# An Antibody Against a Helical Face and a Loop Tryptophan

A tryptophan sits in a loop beside a largely helical surface of the target, a bacterial large polyvalent protein-associated domain-containing protein. The starting antibody Fv meets it with light-chain phenylalanines, while heavy-chain loops lie along the neighboring helix. All structures and binding effects described here come from computation, not experiment.

Target: MDEDIFGKKDNSFNYQMLSRLKQDCNYFLGNGNRSERSLWAGSVDGQIAEMKSLWEQFSEDEKPEWLTYEEILDYEKKMKQDELKEEDK

Starting antibody: VH: QVQLVESGGNVVQPGRSLRLSCTASGFTFSDYNMHWVRQAPDKGLEWVAIIEYFEDIKFYADSVKGRFTISRDNSKDTLYLQMNSLRAEDTAVYYCAKEGGEDYYSYIMDVWGQGTTVTVSS VL: DIQMTQSPSTLSASVGDRVTITCRASQSIFKFLAWYQQKPGKAPKLLIYKASNLHSGVPSRFSGSGSGTEFTLTISGLQPDDFATYYCQQDIANHTFGQGTKVEIK

The predicted pose of the binder on its target:
């Protein structure tokens, strides 16, 4: 079971960590050619679980403006689609 | 070959502003996160800021939050650091650095510029 | 911020020696640690990423190990070109550097 990465006293760390998790997803879906080794967690399921866990630990008024829970669910959907590298547009 | 060249360092008084530039060549600038790192005279390295290539998400060291702004212009392959309300402790050589490496997309600074010197003194 | 502490601050060694520099993080950074070399008047150069992976063009006498909170950089068979200051950096978030270790000729 992976270690909880949410820092208790430093939201700057938590925002940067969440942004890193998101950026890995963007790379996976783009130039990373769906390679799981480029993901923080090493797998799609692990990556999404970490993003959800970290996002949910922010208080309501501290949720980042650049990532909504719906966007995390959209990442999950796109990243689990084996035969469709690009589902957009 | 990847190259980064900083410019805009100067001697300024406390409270003044200065804008640094970093011109990139030899890689697709718009695909990479970029950093500023500084080094005060005879001191160690201090990370200053990052701008992510996707959606221009930005983060800053606590020592510069609210005073410094990182930005980029992908049409000019140029990274910027706007430094406002400068203090004596901001005196340093400022490096820009490209994030990347052989293991794909990583959070390490694989190419650095030669630096530009900022001196803040009365 | 994650604090990175290097030891020793200064290390005296001779050509051919095996030297070891340690880096300790104030909390787990998993394997997200990089090592940089810096010579006077020059920008830093990346040596090691993800704790143990050698950056392209770096001599094989350099190696890195560790995970969690304790990491080492080892130089086996020190060469004249290796007298420099070495920095560790965590790259999970905030990108904090250690204070540096100067390797000097004995």
């Amino acid at each position: 079971m992976d270690e909880d990465i949410f820092g208790k006293k430093d939201n700057s760390f938590n925002y940067q960590m969440l942004s890193r998790l998101k950026q890995d997803c963007n790379y996976f879906l783009g130039n990373g050619n769906r390679s799981e080794r480029s993901l923080w967690a090493g797998s799609v399921d692990g990556q999404i679980a970490e993003m959800k866990s970290l996002w949910e630990q922010f208080s309501e008024d501290e949720k980042p403006e650049w990532l909504t829970y719906e966007e995390i669910l959209d990442y999950e959907k796109k990243m689990k689609q084996d035969e469709l590298k690009e589902e957009d547009k | 070959q990847v190259q980064l060249v900083e410019s805009g360092g100067n001697v300024v008084q406390p409270g003044r502003s200065l804008r640094l530039s970093c011109t990139a060549s030899g890689f697709t600038f718009s695909d990479y996160n970029m950093h500023w790192v500084r080094q005060a005279p005879d001191k160690g390295l201090e990370w200053v800021a990052i701008i992510e290539y996707f959606e221009d998400i930005k983060f800053y060291a606590d020592s510069v939050k609210g005073r410094f702004t990182i930005s980029r212009d992908n049409s000019k392959d140029t990274l910027y650091l706007q430094m406002n309300s400068l203090r004596a402790e901001d005196t340093a050589v400022y490096y820009c650095a490209k994030e990347g490496g052989e293991d794909y997309y990583s959070y390490i600074m694989d190419v650095w510029g030669q630096g530009t010197t900022v001196t803040v003194s009365s | 911020d994650i604090q990175m502490t290097q030891s020793p601050s200064t290390l005296s060694a001779s050509v051919g020696d095996r030297v070891t520099i340690t880096c300790r993080a104030s909390q787990s950074i998993f394997k997200f640690l990089a090592w940089y070399q810096q010579k006077p008047g020059k920008a830093p150069k990346l040596l090691i990423y993800k704790a143990s992976n050698l950056h392209s063009g770096v001599p094989s006498r350099f190696s890195g190990s560790g995970s969690g909170t304790e990491f080492t950089l080892t130089i086996s068979g020190l060469q004249p070109d290796d007298f420099a200051t070495y920095y560790c950096q965590q790259d999970i978030a905030n990108h904090t550097f250690g204070q540096g270790t100067k390797v000097e000729i004995k």

Numbering is sequential along each chain. Each round modifies the template, the best design so far.

## Heavy-chain CDR-H2 along the helix

Round 1 changes E to Y at heavy-chain position 52, which is predicted to stabilize the complex. The glutamate hydrogen-bonds to target S19 and rests against Q23. Tyrosine does both and also packs against S19, so the gain plausibly comes from covering the helix with a ring. This design becomes the template.

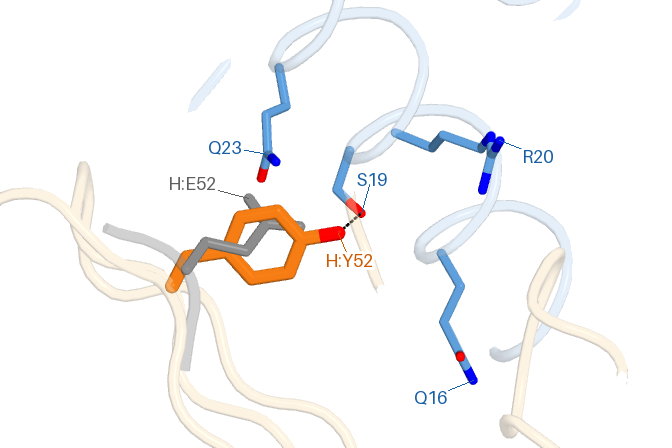
E to Y at heavy-chain position 52, with the old side chain gray, the new one orange, and target S19 and Q23 blue. The close-ups each come from a single predicted structure, whose polar contacts are dashed; the text goes by what most predictions agree on, which may be fewer bonds.

In round 2, I to W at heavy-chain position 57 is predicted to destabilize the complex greatly. Isoleucine lies against target S19 and W66. Tryptophan also reaches K22 and Q23, but heavy-chain N33 loses its hydrogen bond to target Q23. The bulky indole may gain contact at its neighbors' expense.

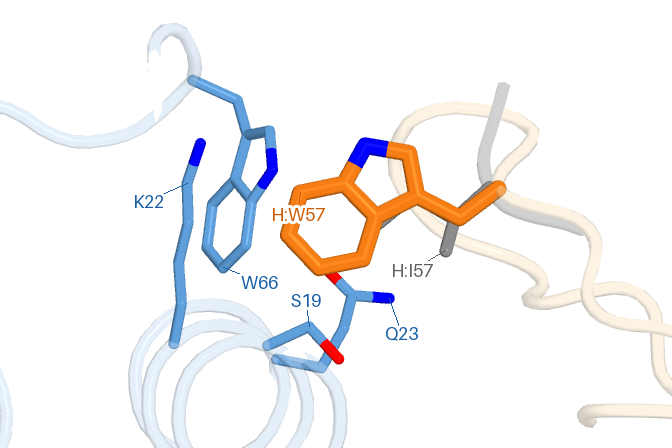
I to W at heavy-chain position 57 near target S19, K22, Q23 and W66, with the old binder overlaid on the new pose.

## The aromatic residues of the loops

Round 3, Y to Q at heavy-chain position 107, leaves predicted stability about unchanged, and the template keeps tyrosine. Both side chains lean on target R20 from CDR-H3, so that contact apparently needs no ring.

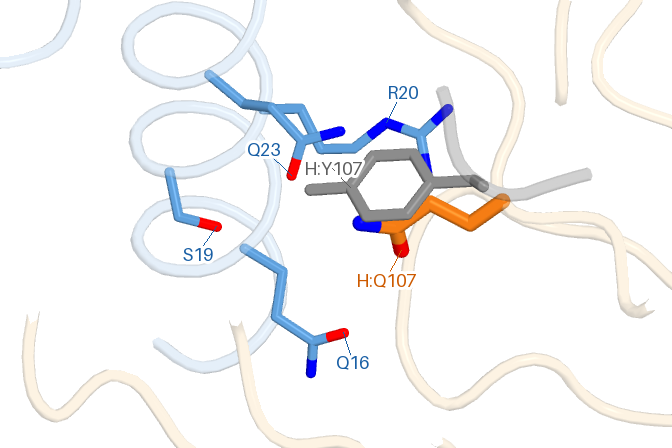
Y to Q at heavy-chain position 107, near target R20 and Q23.

Round 4 substitutes Y to R at heavy-chain position 53, and a large destabilization is predicted. This CDR-H2 tyrosine only grazes target Q23 and N26, and the arginine cannot be placed reliably, so the contacts leave the loss unexplained.

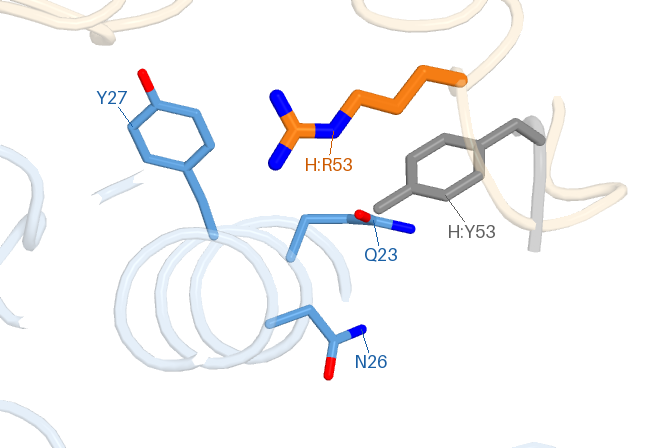
Y to R at heavy-chain position 53, near target Q23, N26 and Y27.

F to L at heavy-chain position 54, in round 5, is predicted to destabilize the complex severely. Phenylalanine lies across target K22 and Q23, whereas leucine merely brushes K22 and N26. Heavy-chain Y52 also loses its hydrogen bond to target S19. A flat ring probably covers the methylene groups of lysine and glutamine better than a branched chain does.

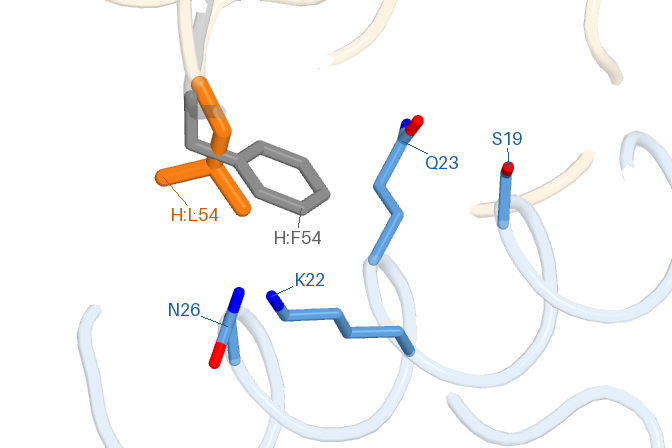
F to L at heavy-chain position 54, near target K22, Q23 and N26.

Round 6 tries F to H at heavy-chain position 54, which is predicted to destabilize the complex, though less than leucine does. Histidine gives up the packing against target K22 and Q23 and finds no lasting partner. A smaller, more polar ring seems insufficient.

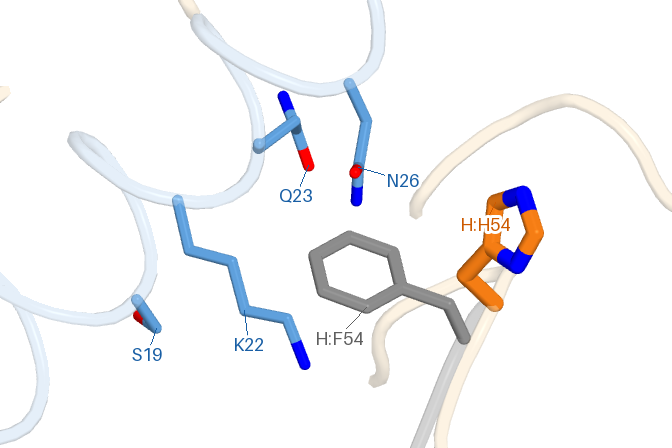
F to H at heavy-chain position 54, near target K22, Q23 and N26.

Round 7 combines F to L at heavy-chain position 54, Y to R at heavy-chain position 104 and F to L at light-chain position 30. Together they are predicted to destabilize the complex greatly. Heavy-chain L54 trades target K22 and Q23 for N26. In CDR-H3, a hydrogen bond to target R37 and packing against S38 give way to contact with Y27. Light-chain L30 still touches target W40, the loop tryptophan. Heavy-chain L54 is costly alone, so the effect of the other substitutions is unknown.

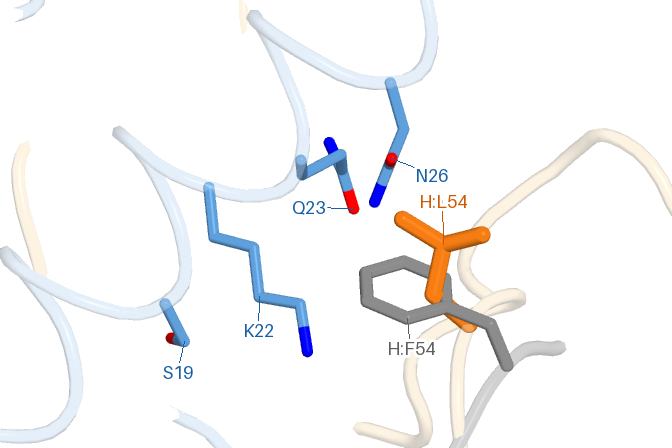
F to L at heavy-chain position 54 in the combined variant, near target K22, Q23 and N26.

## The light chain around target W40

In round 8, F to R at light-chain position 30 is predicted to stabilize the complex. This CDR-L1 arginine packs against target W40 as phenylalanine does, and adds a hydrogen bond to its backbone. A long stem with a hydrogen-donating tip likely suits a loop whose backbone is accessible. The substitution joins the template.

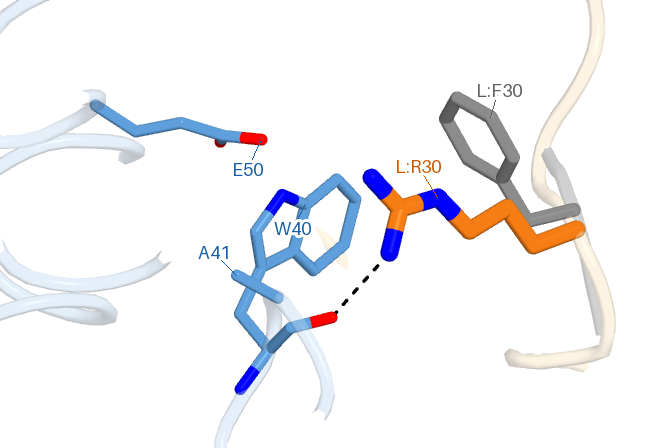
F to R at light-chain position 30, near target W40, A41 and E50.

Round 9 alters light-chain CDR-L3 with I to F at position 92, A to G at position 93 and H to Y at position 95. The set is predicted to stabilize the complex and is carried forward. Light-chain F92 keeps isoleucine's contacts with target F13 and W40, adds M17, and makes backbone hydrogen bonds to R20 and W40. Glycine only skims the surface where alanine packs against target F13 and Q16. Tyrosine hydrogen-bonds to target R20, whereas histidine has no steady partner. Broader nonpolar contact and better pairing of R20 may both help, but no single substitution can take the credit.

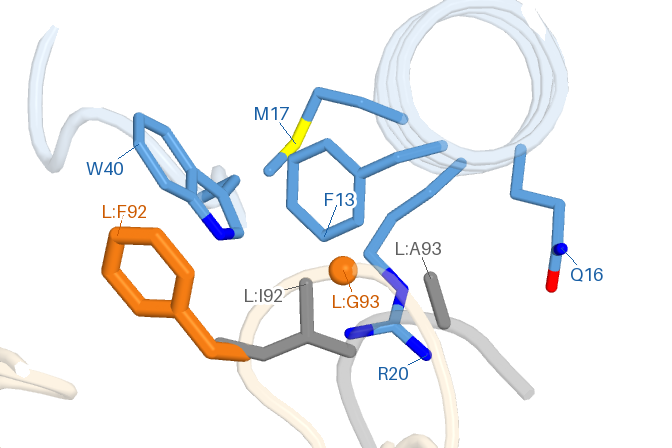
I to F at light-chain position 92 and A to G at position 93, near target F13, M17, R20 and W40.

## Across both chains, from target S19 to W40

Round 10 makes Y to E at heavy-chain position 52, R to F at light-chain position 30 and F to I at light-chain position 92. These reversions are predicted to destabilize the complex strongly. Glutamate keeps the hydrogen bond to target S19 but not the packing there. Phenylalanine touches target W40 without bonding to its backbone. Isoleucine retains target F13 and M17 but loses the contacts with R20 and W40. The individual costs cannot be separated.

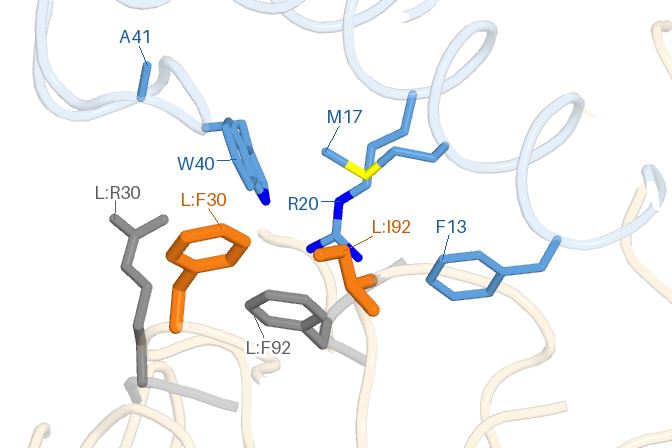
F to I at light-chain position 92 and R to F at position 30, near target F13, M17, R20 and W40.

With Y to F at heavy-chain position 52, round 11 is predicted to be roughly neutral, and tyrosine stays. Phenylalanine keeps the packing against target S19 and Q23 without the hydrogen bond to S19, suggesting that the ring matters more than the hydroxyl.

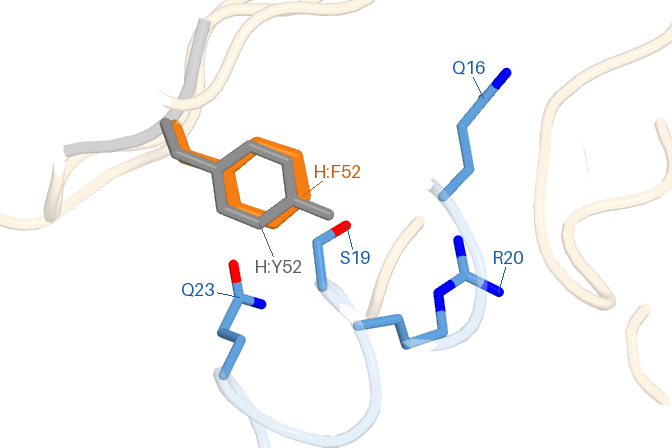
Y to F at heavy-chain position 52, near target S19 and Q23.

## The helical face from target F13 to Q23

Round 12 introduces G to K at light-chain position 93, which is predicted to destabilize the complex markedly. Glycine sits lightly against target F13, Q16, M17 and R20. Lysine presses on M17, while light-chain F92 loses target F13 and heavy-chain Y107 loses target W40. A long side chain may crowd this spot, and its charge may be unwelcome near target R20.

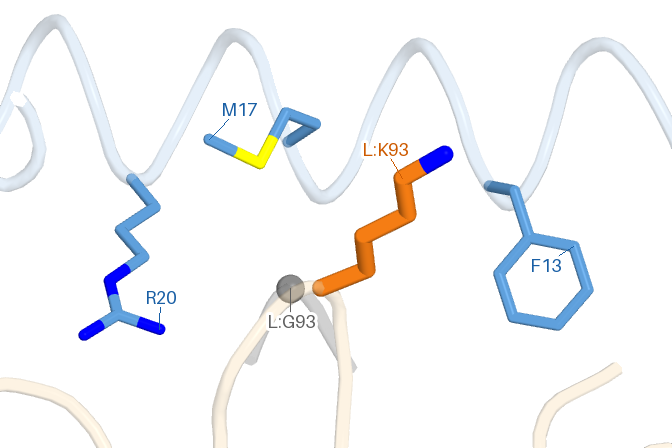
G to K at light-chain position 93, near target F13, M17 and R20.

For F to L at heavy-chain position 59, in round 13, the prediction is a large destabilization. This CDR-H2 phenylalanine spans target Y15, Q16 and S19. Leucine no longer reaches S19, and heavy-chain I57 loses it too. The ring's breadth seems necessary to bridge this turn of helix.

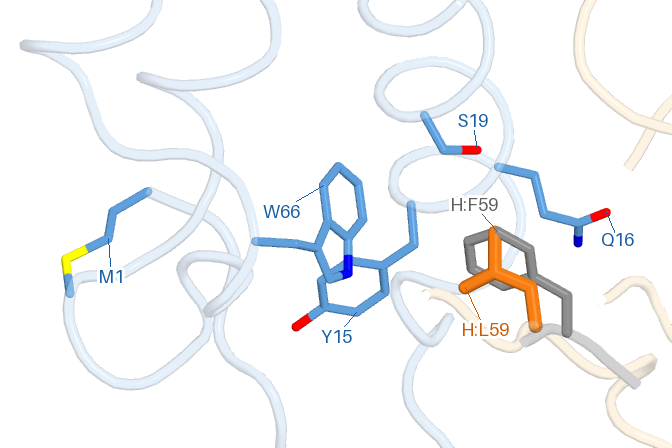
F to L at heavy-chain position 59, near target Y15, Q16, S19 and W66.

Round 14, G to N at light-chain position 93, is predicted to destabilize the complex. Asparagine turns glycine's faint contact with target F13 and M17 into packing, yet heavy-chain Y105 loses hydrogen bonds to target Q23 and D24. Because asparagine is neutral, bulk or lost backbone freedom probably matters apart from charge.

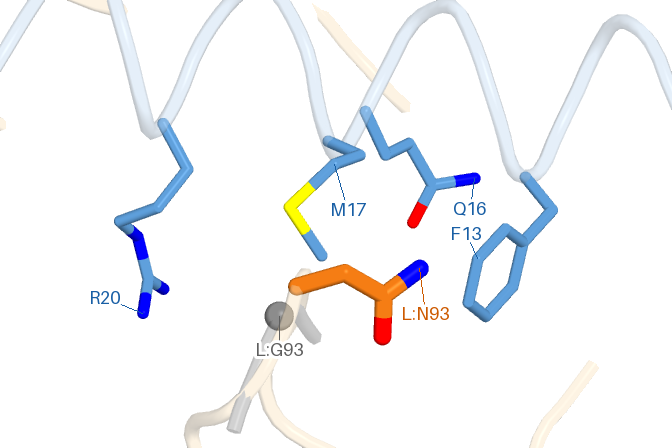
G to N at light-chain position 93, near target F13, Q16, M17 and R20.

In round 15, Y to N at heavy-chain position 52 yields a complex predicted to be less stable. Asparagine hardly reaches target S19 and Q23, losing both tyrosine's packing and its hydrogen bond. This fits the preference for a ring suggested by glutamate and phenylalanine.

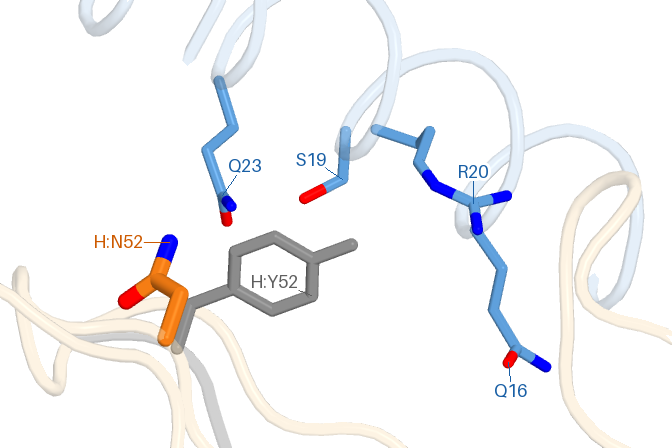
Y to N at heavy-chain position 52, near target S19 and Q23.

Round 16 changes G to R at light-chain position 93 and is predicted to destabilize the complex greatly. Unlike glycine, arginine packs against target M17 and makes a backbone hydrogen bond to R20. Light-chain F92, however, loses its own bond to target R20 and its contact with F13 and M17. As with lysine, a long cation appears to displace its neighbor.

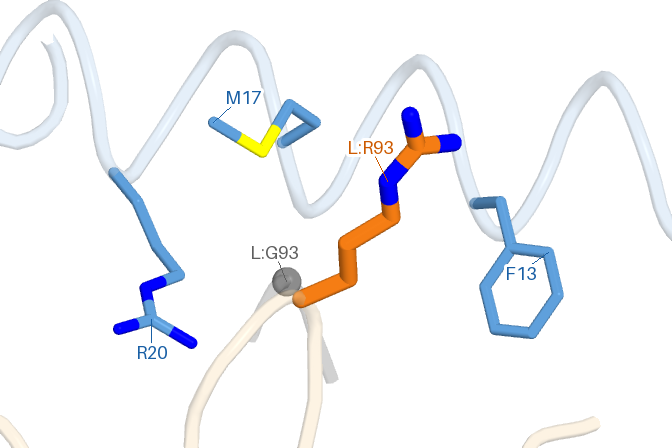
G to R at light-chain position 93, near target F13, M17 and R20.

## The whole interface

The best design is the template from round 9, carrying heavy-chain Y52 and light-chain R30, F92, G93 and Y95. Its interface is modelled with confidence, and its complex is predicted to be far more stable than the starting one.

Final antibody: VH: QVQLVESGGNVVQPGRSLRLSCTASGFTFSDYNMHWVRQAPDKGLEWVAIIYYFEDIKFYADSVKGRFTISRDNSKDTLYLQMNSLRAEDTAVYYCAKEGGEDYYSYIMDVWGQGTTVTVSS VL: DIQMTQSPSTLSASVGDRVTITCRASQSIRKFLAWYQQKPGKAPKLLIYKASNLHSGVPSRFSGSGSGTEFTLTISGLQPDDFATYYCQQDFGNYTFGQGTKVEIK

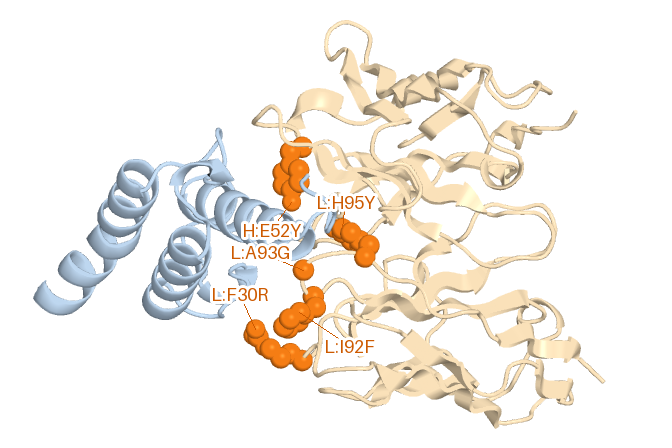
The final complex, with the target pale blue, the antibody pale orange, and side chains that differ from the start as orange spheres.

Along the target helix from Y15 to Q23, the predictions favor broad aromatic rings: Y or F at heavy-chain position 52, and F at 54 and 59. They also favor keeping heavy-chain Y53 and I57, while position 107 tolerates glutamine. Around target W40 and R20, they favor a long hydrogen-bond donor, arginine, at light-chain position 30, and the light-chain combination of nonpolar F92, minimal G93 and hydrogen-bonding Y95.

They disfavor smaller or more polar replacements for the CDR-H2 rings, tryptophan at heavy-chain position 57, and larger side chains at light-chain position 93, especially cationic ones. On this surface, a new contact seems worth making only when the surrounding contacts largely survive it.